Designing a minibinder against a Dabb family protein from Chitinophagaceae

Target, a Chitinophagaceae Dabb family protein (possibly one domain of it): MKKTAYIFSLFASIVFANNLSAQTGSPLHLLRHIVIITFKTDSSGDSIKALDDTYTALSKSSLVKDFELGVNVSARDTALVKHVYVTTFASKDDMKGYSKNPEYARLFKLSLPIADDVTVVDYWVNK

Starting binder: EEDFEDMSVEELEEYIKEAFEEVYEAIENADEDDDDDLFEYLEYVFWAVFKKLKPFLDRNPELFELLLELFEEVFEELLEEEEQEQ

Predicted starting complex, target first:
């Protein structure tokens, strides 16, 4: 009961933020989905490559308008390996369709043991 | 603000289970037109739990496996709900 109230408060904040992004696609805008993963210092190159390859394979979906994989080279943050996965969709519905792929769930399984931090950013691009 | 340092592994397991119970409740309460946010909500719950419990996940393989198992179970439930709506 008390623990449920604390957990609910955390997730109520999450749900509230999701309501702010509940806009179902803008006819004149693209949706950009950015995942930034900072990897643990002991992560193997093979494990990181498996994740990269899974993102790249998912990017071949007809729902994806563009995909870019970046490796961080900033001198201000060179102590840890960091990758950026940028996936662009024509609508929120297309991003939802992309997320329903069973291989999409694999991203979480591959990320969990090697991630030190994960940041997700979604935003509308004016075009 | 939560302090997880005083929690037992069993209490941390209950925290993880309760977090995913919120997603199950959202699935049960969704009508057919409102399920668009449920995959996004599941993903957010997963990373929210990860960020909150990361030091404990690193030290306790049972918590790590529970988080992944519950995520996969709820993900499959959402896929099944989508199939039934067609």
């Amino acid at each position: 009961m008390k623990k449920t109230a604390y957990i609910f408060s955390l997730f109520a904040s999450i749900v509230f933020a999701n309501n702010l992004s509940a806009q179902t696609g803008s006819p004149l805008h693209l949706l950009r989905h950015i995942v930034i993963i900072t990897f643990k210092t002991d992560s193997s190159g093979d494990s990181i490559k498996a994740l990269d390859d899974t993102y790249t394979a998912l990017s071949k979906s007809s729902l994806v308008k563009d995909f870019e994989l970046g490796v961080n080279v900033s001198a201000r943050d060179t102590a840890l390996v960091k990758h950026v996965y940028v996936t662009t969709f024509a609508s929120k519905d297309d991003m939802k369709g992309y997320s329903k792929n069973p291989e999409y769930a694999r991203l979480f399984k591959l990320s969990l043991p090697i991630a030190d931090d994960v940041t997700v950013v979604d935003y509308w691009v004016n075009k | 603000e939560e302090d997880f340092e005083d929690m037992s592994v069993e209490e941390l397991e209950e925290y993880i289970k309760e977090a995913f119970e919120e997603v199950y409740e959202a699935i049960e309460n969704a009508d057919e037109d409102d399920d668009d946010d449920l995959f996004e909500y599941l993903e957010y719950v997963f990373w929210a739990v990860f960020k909150k419990l990361k030091p404990f996940l690193d030290r306790n393989p049972e918590l790590f496996e529970l988080l992944l198992e519950l995520f996969e179970e709820v993900f499959e439930e959402l896929l099944e709900e989508e199939e039934q709506e067609q």

All structures and binding effects described here are computed predictions, and none has been measured.

1. Problem: On binder helix 3, Glu40 forms a salt bridge with target Lys92 and lies near the like-charged Asp122. Binder Glu43 hydrogen-bonds to target Tyr104 and rests against it and Phe108. What do E40S and E43P do together? Solution: They are predicted to destabilize the complex greatly, so the starting sequence remains the working design. No reliable binding arrangement emerges. Proline may distort the helix as well as removing the hydrogen bond, but this step cannot separate the two swaps.

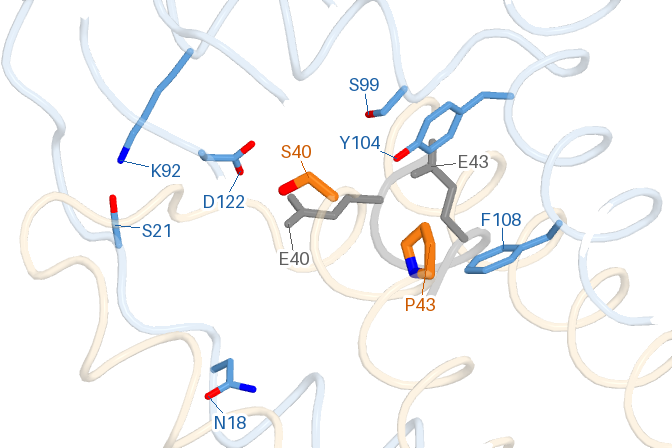
E40S and E43P near target Lys92, Tyr104, Phe108 and Asp122, with old side chains gray, new ones orange and target residues blue. Here and below, any dashes link polar atoms that lie close in one sampled model; the text counts only contacts that most of the models share.

2. Problem: Leu79, on binder helix 4, lies against target Lys100. How does L79F fare? Solution: The swap is predicted to destabilize the complex and is dropped. Phe79 still meets target Lys100, but the binder shifts, and its Phe39 trades that lysine for target Tyr104. The larger ring may be hard to accommodate without disturbing neighboring contacts.

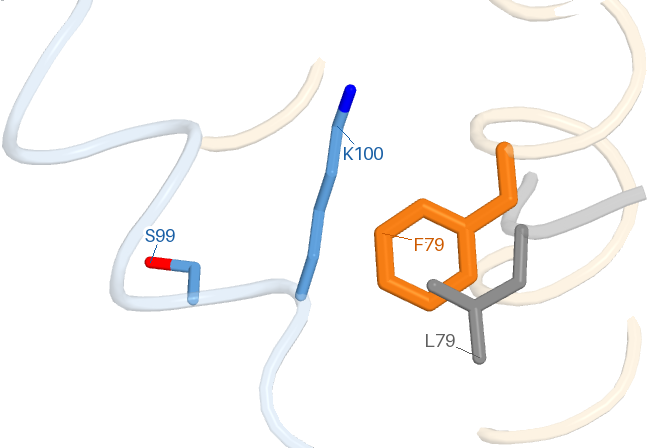
L79F beside target Ser99 and Lys100.

3. Problem: Binder Glu43 engages target Tyr104 and Phe108, while Leu68, on binder helix 4, touches target Lys109. What follows from E43D with L68R? Solution: Strong destabilization is predicted, and neither swap is kept. The binder cannot be placed with confidence. Aspartate may be too short, and arginine may repel target Lys109, though their shares are unclear from this step.

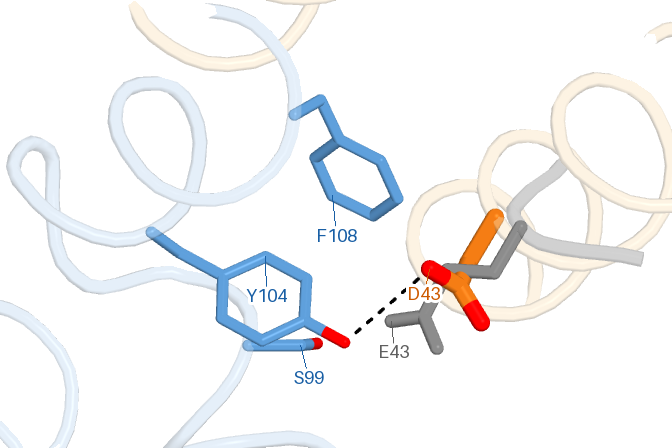
E43D with target Ser99, Tyr104 and Phe108.

4. Problem: Phe46, on binder helix 3, nestles against target Phe108 and Leu112. What is the effect of F46M? Solution: It is predicted to destabilize the complex severely, so Phe46 stays. There is no dependable pose from which to read new contacts. Methionine is also hydrophobic, but its flexible chain probably covers this patch less well than a broad, rigid ring.

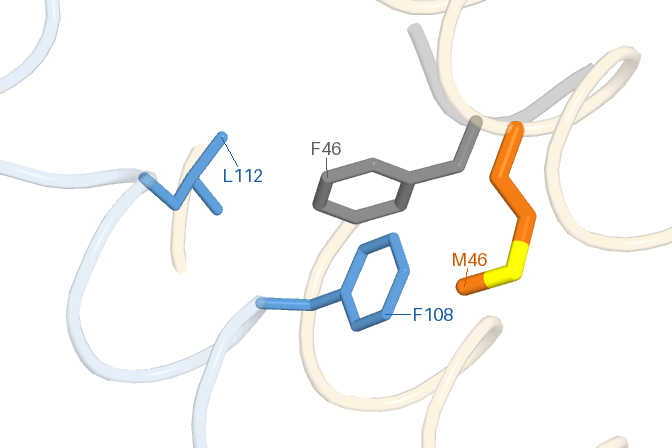
F46M laid onto the earlier pose, beside target Phe108 and Leu112.

5. Problem: Binder Glu43 hydrogen-bonds to target Tyr104 and touches Phe108. What does E43D do alone? Solution: The prediction is a less stable complex, and the swap is set aside. Asp43 only grazes the two target rings, the hydrogen bond disappears and the binder moves. Since the charge is unchanged, reach seems to matter. The loss is smaller than in step 3, suggesting that L68R adds harm there.

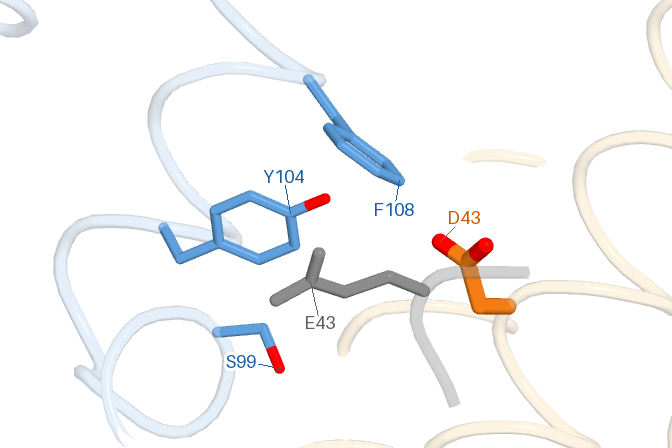
E43D near target Ser99, Tyr104 and Phe108.

6. Problem: E43K puts a longer, positive side chain where binder Glu43 meets target Tyr104 and Phe108. How does the complex respond? Solution: It is predicted to be greatly destabilized, so Glu43 remains. Lys43 hydrogen-bonds to target Ser99 instead, and in the shifted pose binder Glu40 loses its salt bridge to target Lys92. Together with step 5, this suggests that the site needs both the length and the acidic group of glutamate.

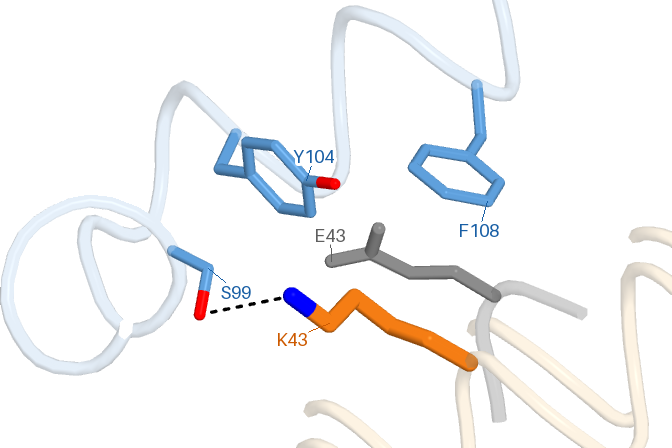
E43K among target Ser99, Tyr104 and Phe108.

7. Problem: Tyr41, on binder helix 3, touches target Phe11, and Phe75, on binder helix 4, lies against target Tyr104 and Ala105. What happens with Y41K and F75R? Solution: The pair is predicted to stabilize the complex, and both swaps enter the working design. The pose adjusts, leaving Lys41 without a lasting target contact. Arg75 touches target Ala105 and hydrogen-bonds to the backbone of target Ser99, Lys100 and Asn101. Arginine plausibly suits the carbonyl oxygens exposed at the end of this target helix, but neither swap is tested alone, so the credit belongs to the pair.

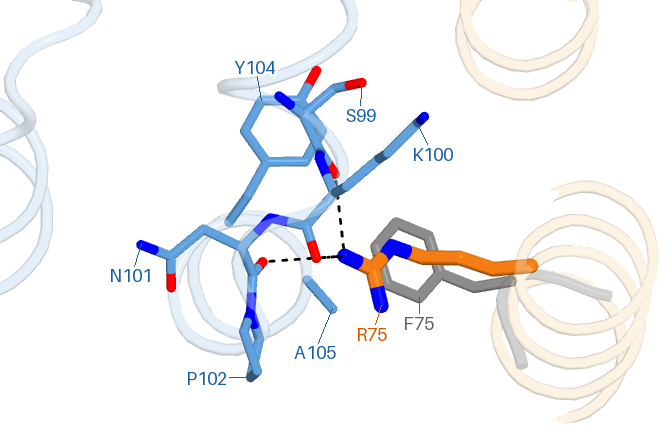
F75R beside target Ser99, Lys100, Asn101, Tyr104 and Ala105.

8. Problem: In the working design, Glu22 on binder helix 2 has no consistent target partner. What does E22Q change? Solution: Predicted stability stays about the same, and the swap is not adopted. Gln22 finds no regular partner either, which probably explains why removing the charge matters little.

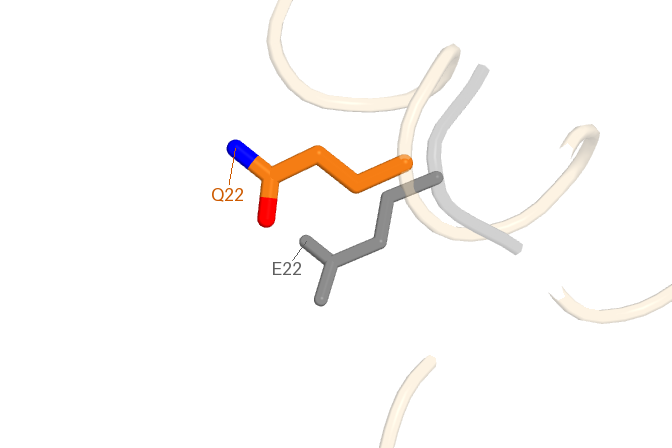
E22Q, with no target residue close enough to draw.

9. Problem: Leu67, on binder helix 4, sits against target Leu112. What comes of L67R? Solution: The swap is predicted to destabilize the complex sharply and is discarded. No trustworthy bound structure results. Target Leu112 also meets binder Phe46 and Phe50, so arginine probably brings a charge into a hydrophobic cluster, where shedding its water is costly.

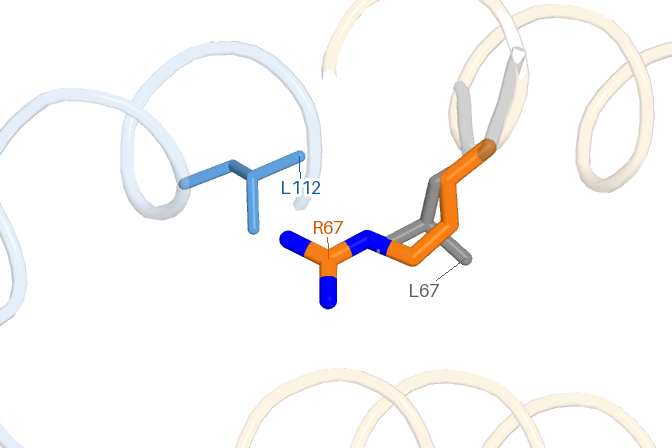
L67R laid onto the earlier pose, next to target Leu112.

10. Problem: Binder Phe46 spans target Phe108 and Leu112. How does F46V compare? Solution: Valine is predicted to destabilize the complex, so the working design keeps phenylalanine. Val46 reaches only target Phe108, and as the pose shifts, binder Leu67 also loses target Leu112. Like step 4, this suggests that the ring's size and shape matter beyond its hydrophobicity.

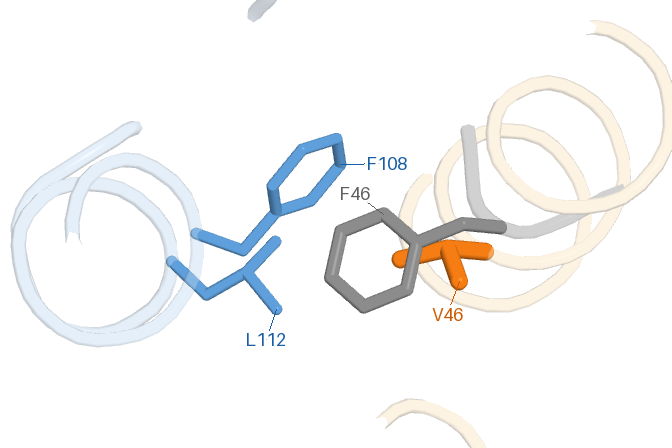
F46V with target Phe108 and Leu112.

11. Problem: Asp37, in a binder loop, just brushes target Lys92. What is the result of D37N? Solution: The complex is predicted to be about as stable as before, and Asp37 is retained. Asn37 rests against target Lys96, but this contact, apparently peripheral, seems to add little.

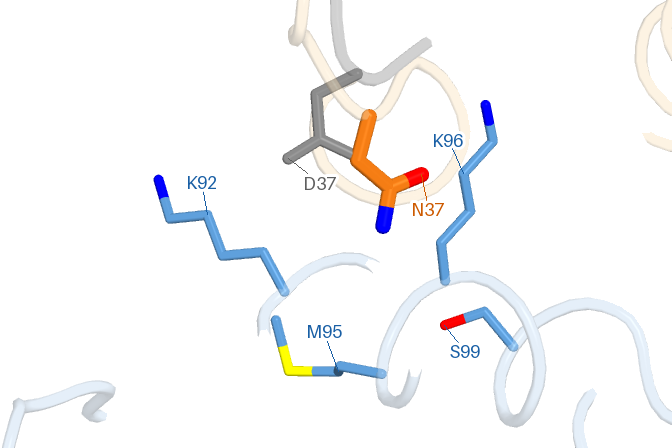
D37N near target Lys92, Met95, Lys96 and Ser99.

12. Problem: Phe64, on binder helix 4, contacts target Leu112 and Pro113. Where does F64Q lead? Solution: It is predicted to stabilize the complex and joins the working design. Gln64 keeps only the contact with target Leu112. As the binder resettles, its Lys54 gains a hydrogen bond to the backbone of target Ala115, and its Leu68 reaches target Phe108. The benefit may therefore be indirect, with a flexible polar side chain allowing a better fit elsewhere.

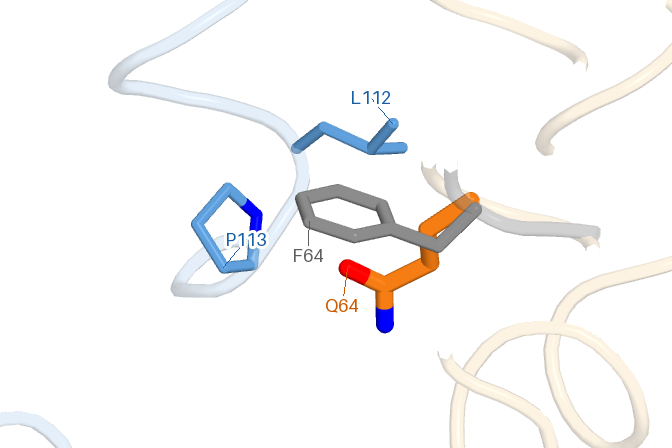
F64Q by target Leu112 and Pro113, with the old binder laid onto the new pose.

13. Problem: Glu2 and Phe4, on binder helix 1, make no sustained contact with the target. What do E2K and F4Y do? Solution: Together they are predicted to destabilize the complex, and both are dropped. Neither new residue engages the target, although the pose moves and binder Asp36 gains a salt bridge to target Lys92. The contacts do not explain the loss.

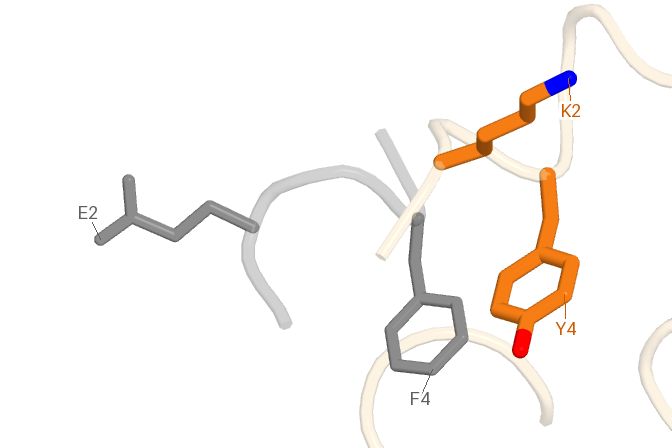
E2K and F4Y, with the old binder laid onto the new pose and no target residue near enough to draw.

14. Problem: E2I replaces binder Glu2, which has no regular target partner, with a hydrophobic residue. What is the outcome? Solution: Destabilization is predicted, so Glu2 stays. The pose shifts, yet Ile2 forms no lasting contact, leaving the cause unclear.

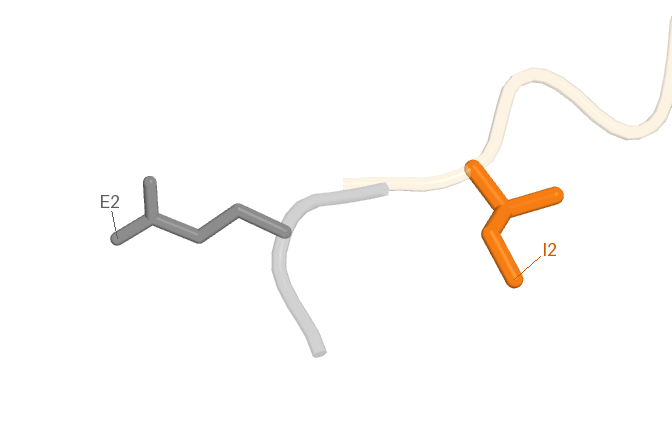
E2I, with the old binder laid onto the new pose and no target residue within drawing range.

15. Problem: Binder Glu22 now touches target Phe11, while Asp33, in a binder loop, has no persistent partner. How do E22Q and D33E fare? Solution: Predicted stability is essentially unchanged, and neither swap is carried forward. Neither new side chain holds a target contact, and binder Asp37 parts from target Lys96. The lost contacts appear to contribute little.

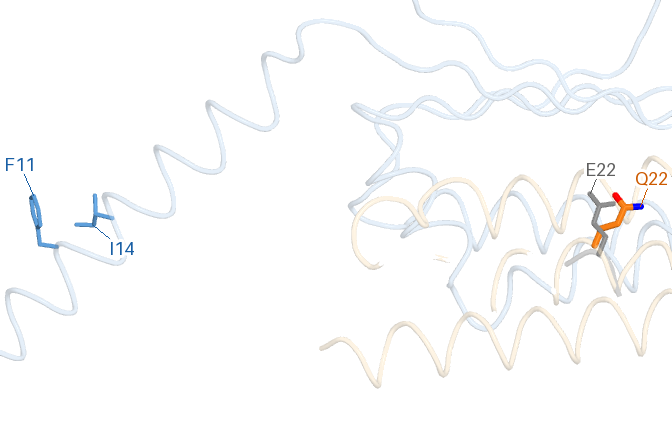
E22Q near target Phe11 and Ile14.

16. Problem: Binder Gln64 lies against target Leu112. What happens with Q64L? Solution: The swap is predicted to destabilize the complex greatly, so Gln64 remains. Leu64 still touches target Leu112, but the binder shifts. Its Lys54 loses the hydrogen bond to target Ala115, and its Asp58 loses a salt bridge to target Lys40. Glutamine outperforms both phenylalanine and leucine here, perhaps because hydrophobic side chains favor poses less suited to the nearby polar contacts.

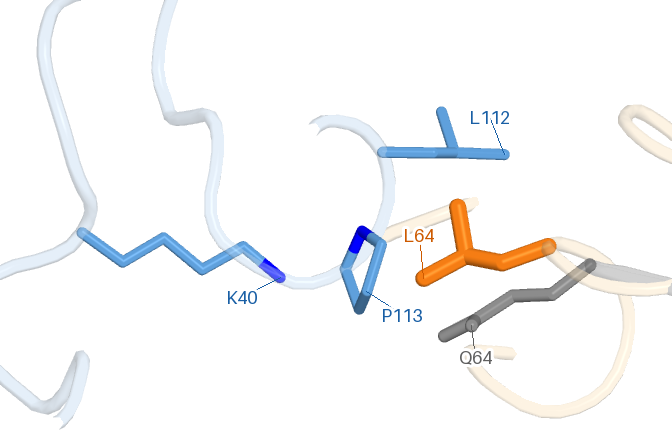
Q64L near target Lys40, Leu112 and Pro113, with the old binder laid onto the new pose.

The best design overall carries Y41K, F64Q and F75R, which together are predicted to stabilize the complex greatly relative to the start.

Final binder: EEDFEDMSVEELEEYIKEAFEEVYEAIENADEDDDDDLFEKLEYVFWAVFKKLKPFLDRNPELQELLLELFEEVREELLEEEEQEQ

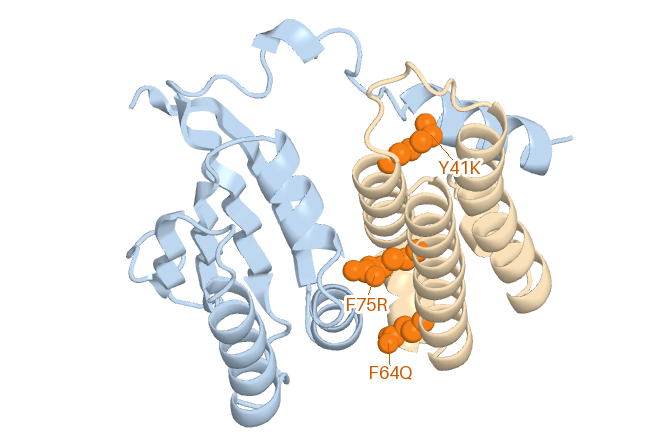
The whole final complex, with the target pale blue, the binder pale orange and side chains that differ from the start as orange spheres.

The predictions favor a binder whose helices 3 and 4 cover target Phe108 and Leu112 with hydrophobic side chains, notably a phenylalanine ring at binder position 46 and leucine at 67 and probably 68. Binder Trp47, Phe50 and Phe71 complete this patch, though no swap tests them.

Around that core, the predictions favor well-placed polar groups on the binder: glutamate at 43 to reach target Tyr104, and glutamine at 64 beside target Leu112. Arginine at 75, which hydrogen-bonds to the backbone of target Ser99 and Asn101 in the final model, is favored in combination with lysine at 41. Binder Lys51, Lys54 and Asp58 add modelled salt bridges to target Asp117, Asp116 and Lys40, respectively.

The binder changes to avoid, on these predictions, are shortening Glu43 or reversing its charge, removing the ring at 46, putting arginine in the hydrophobic core, placing leucine or phenylalanine at 64, and enlarging Leu79 to phenylalanine. Replacing acids with amides at 22 and 37 makes little predicted difference, whereas the helix 1 swaps are disfavored despite making no lasting contact with the target.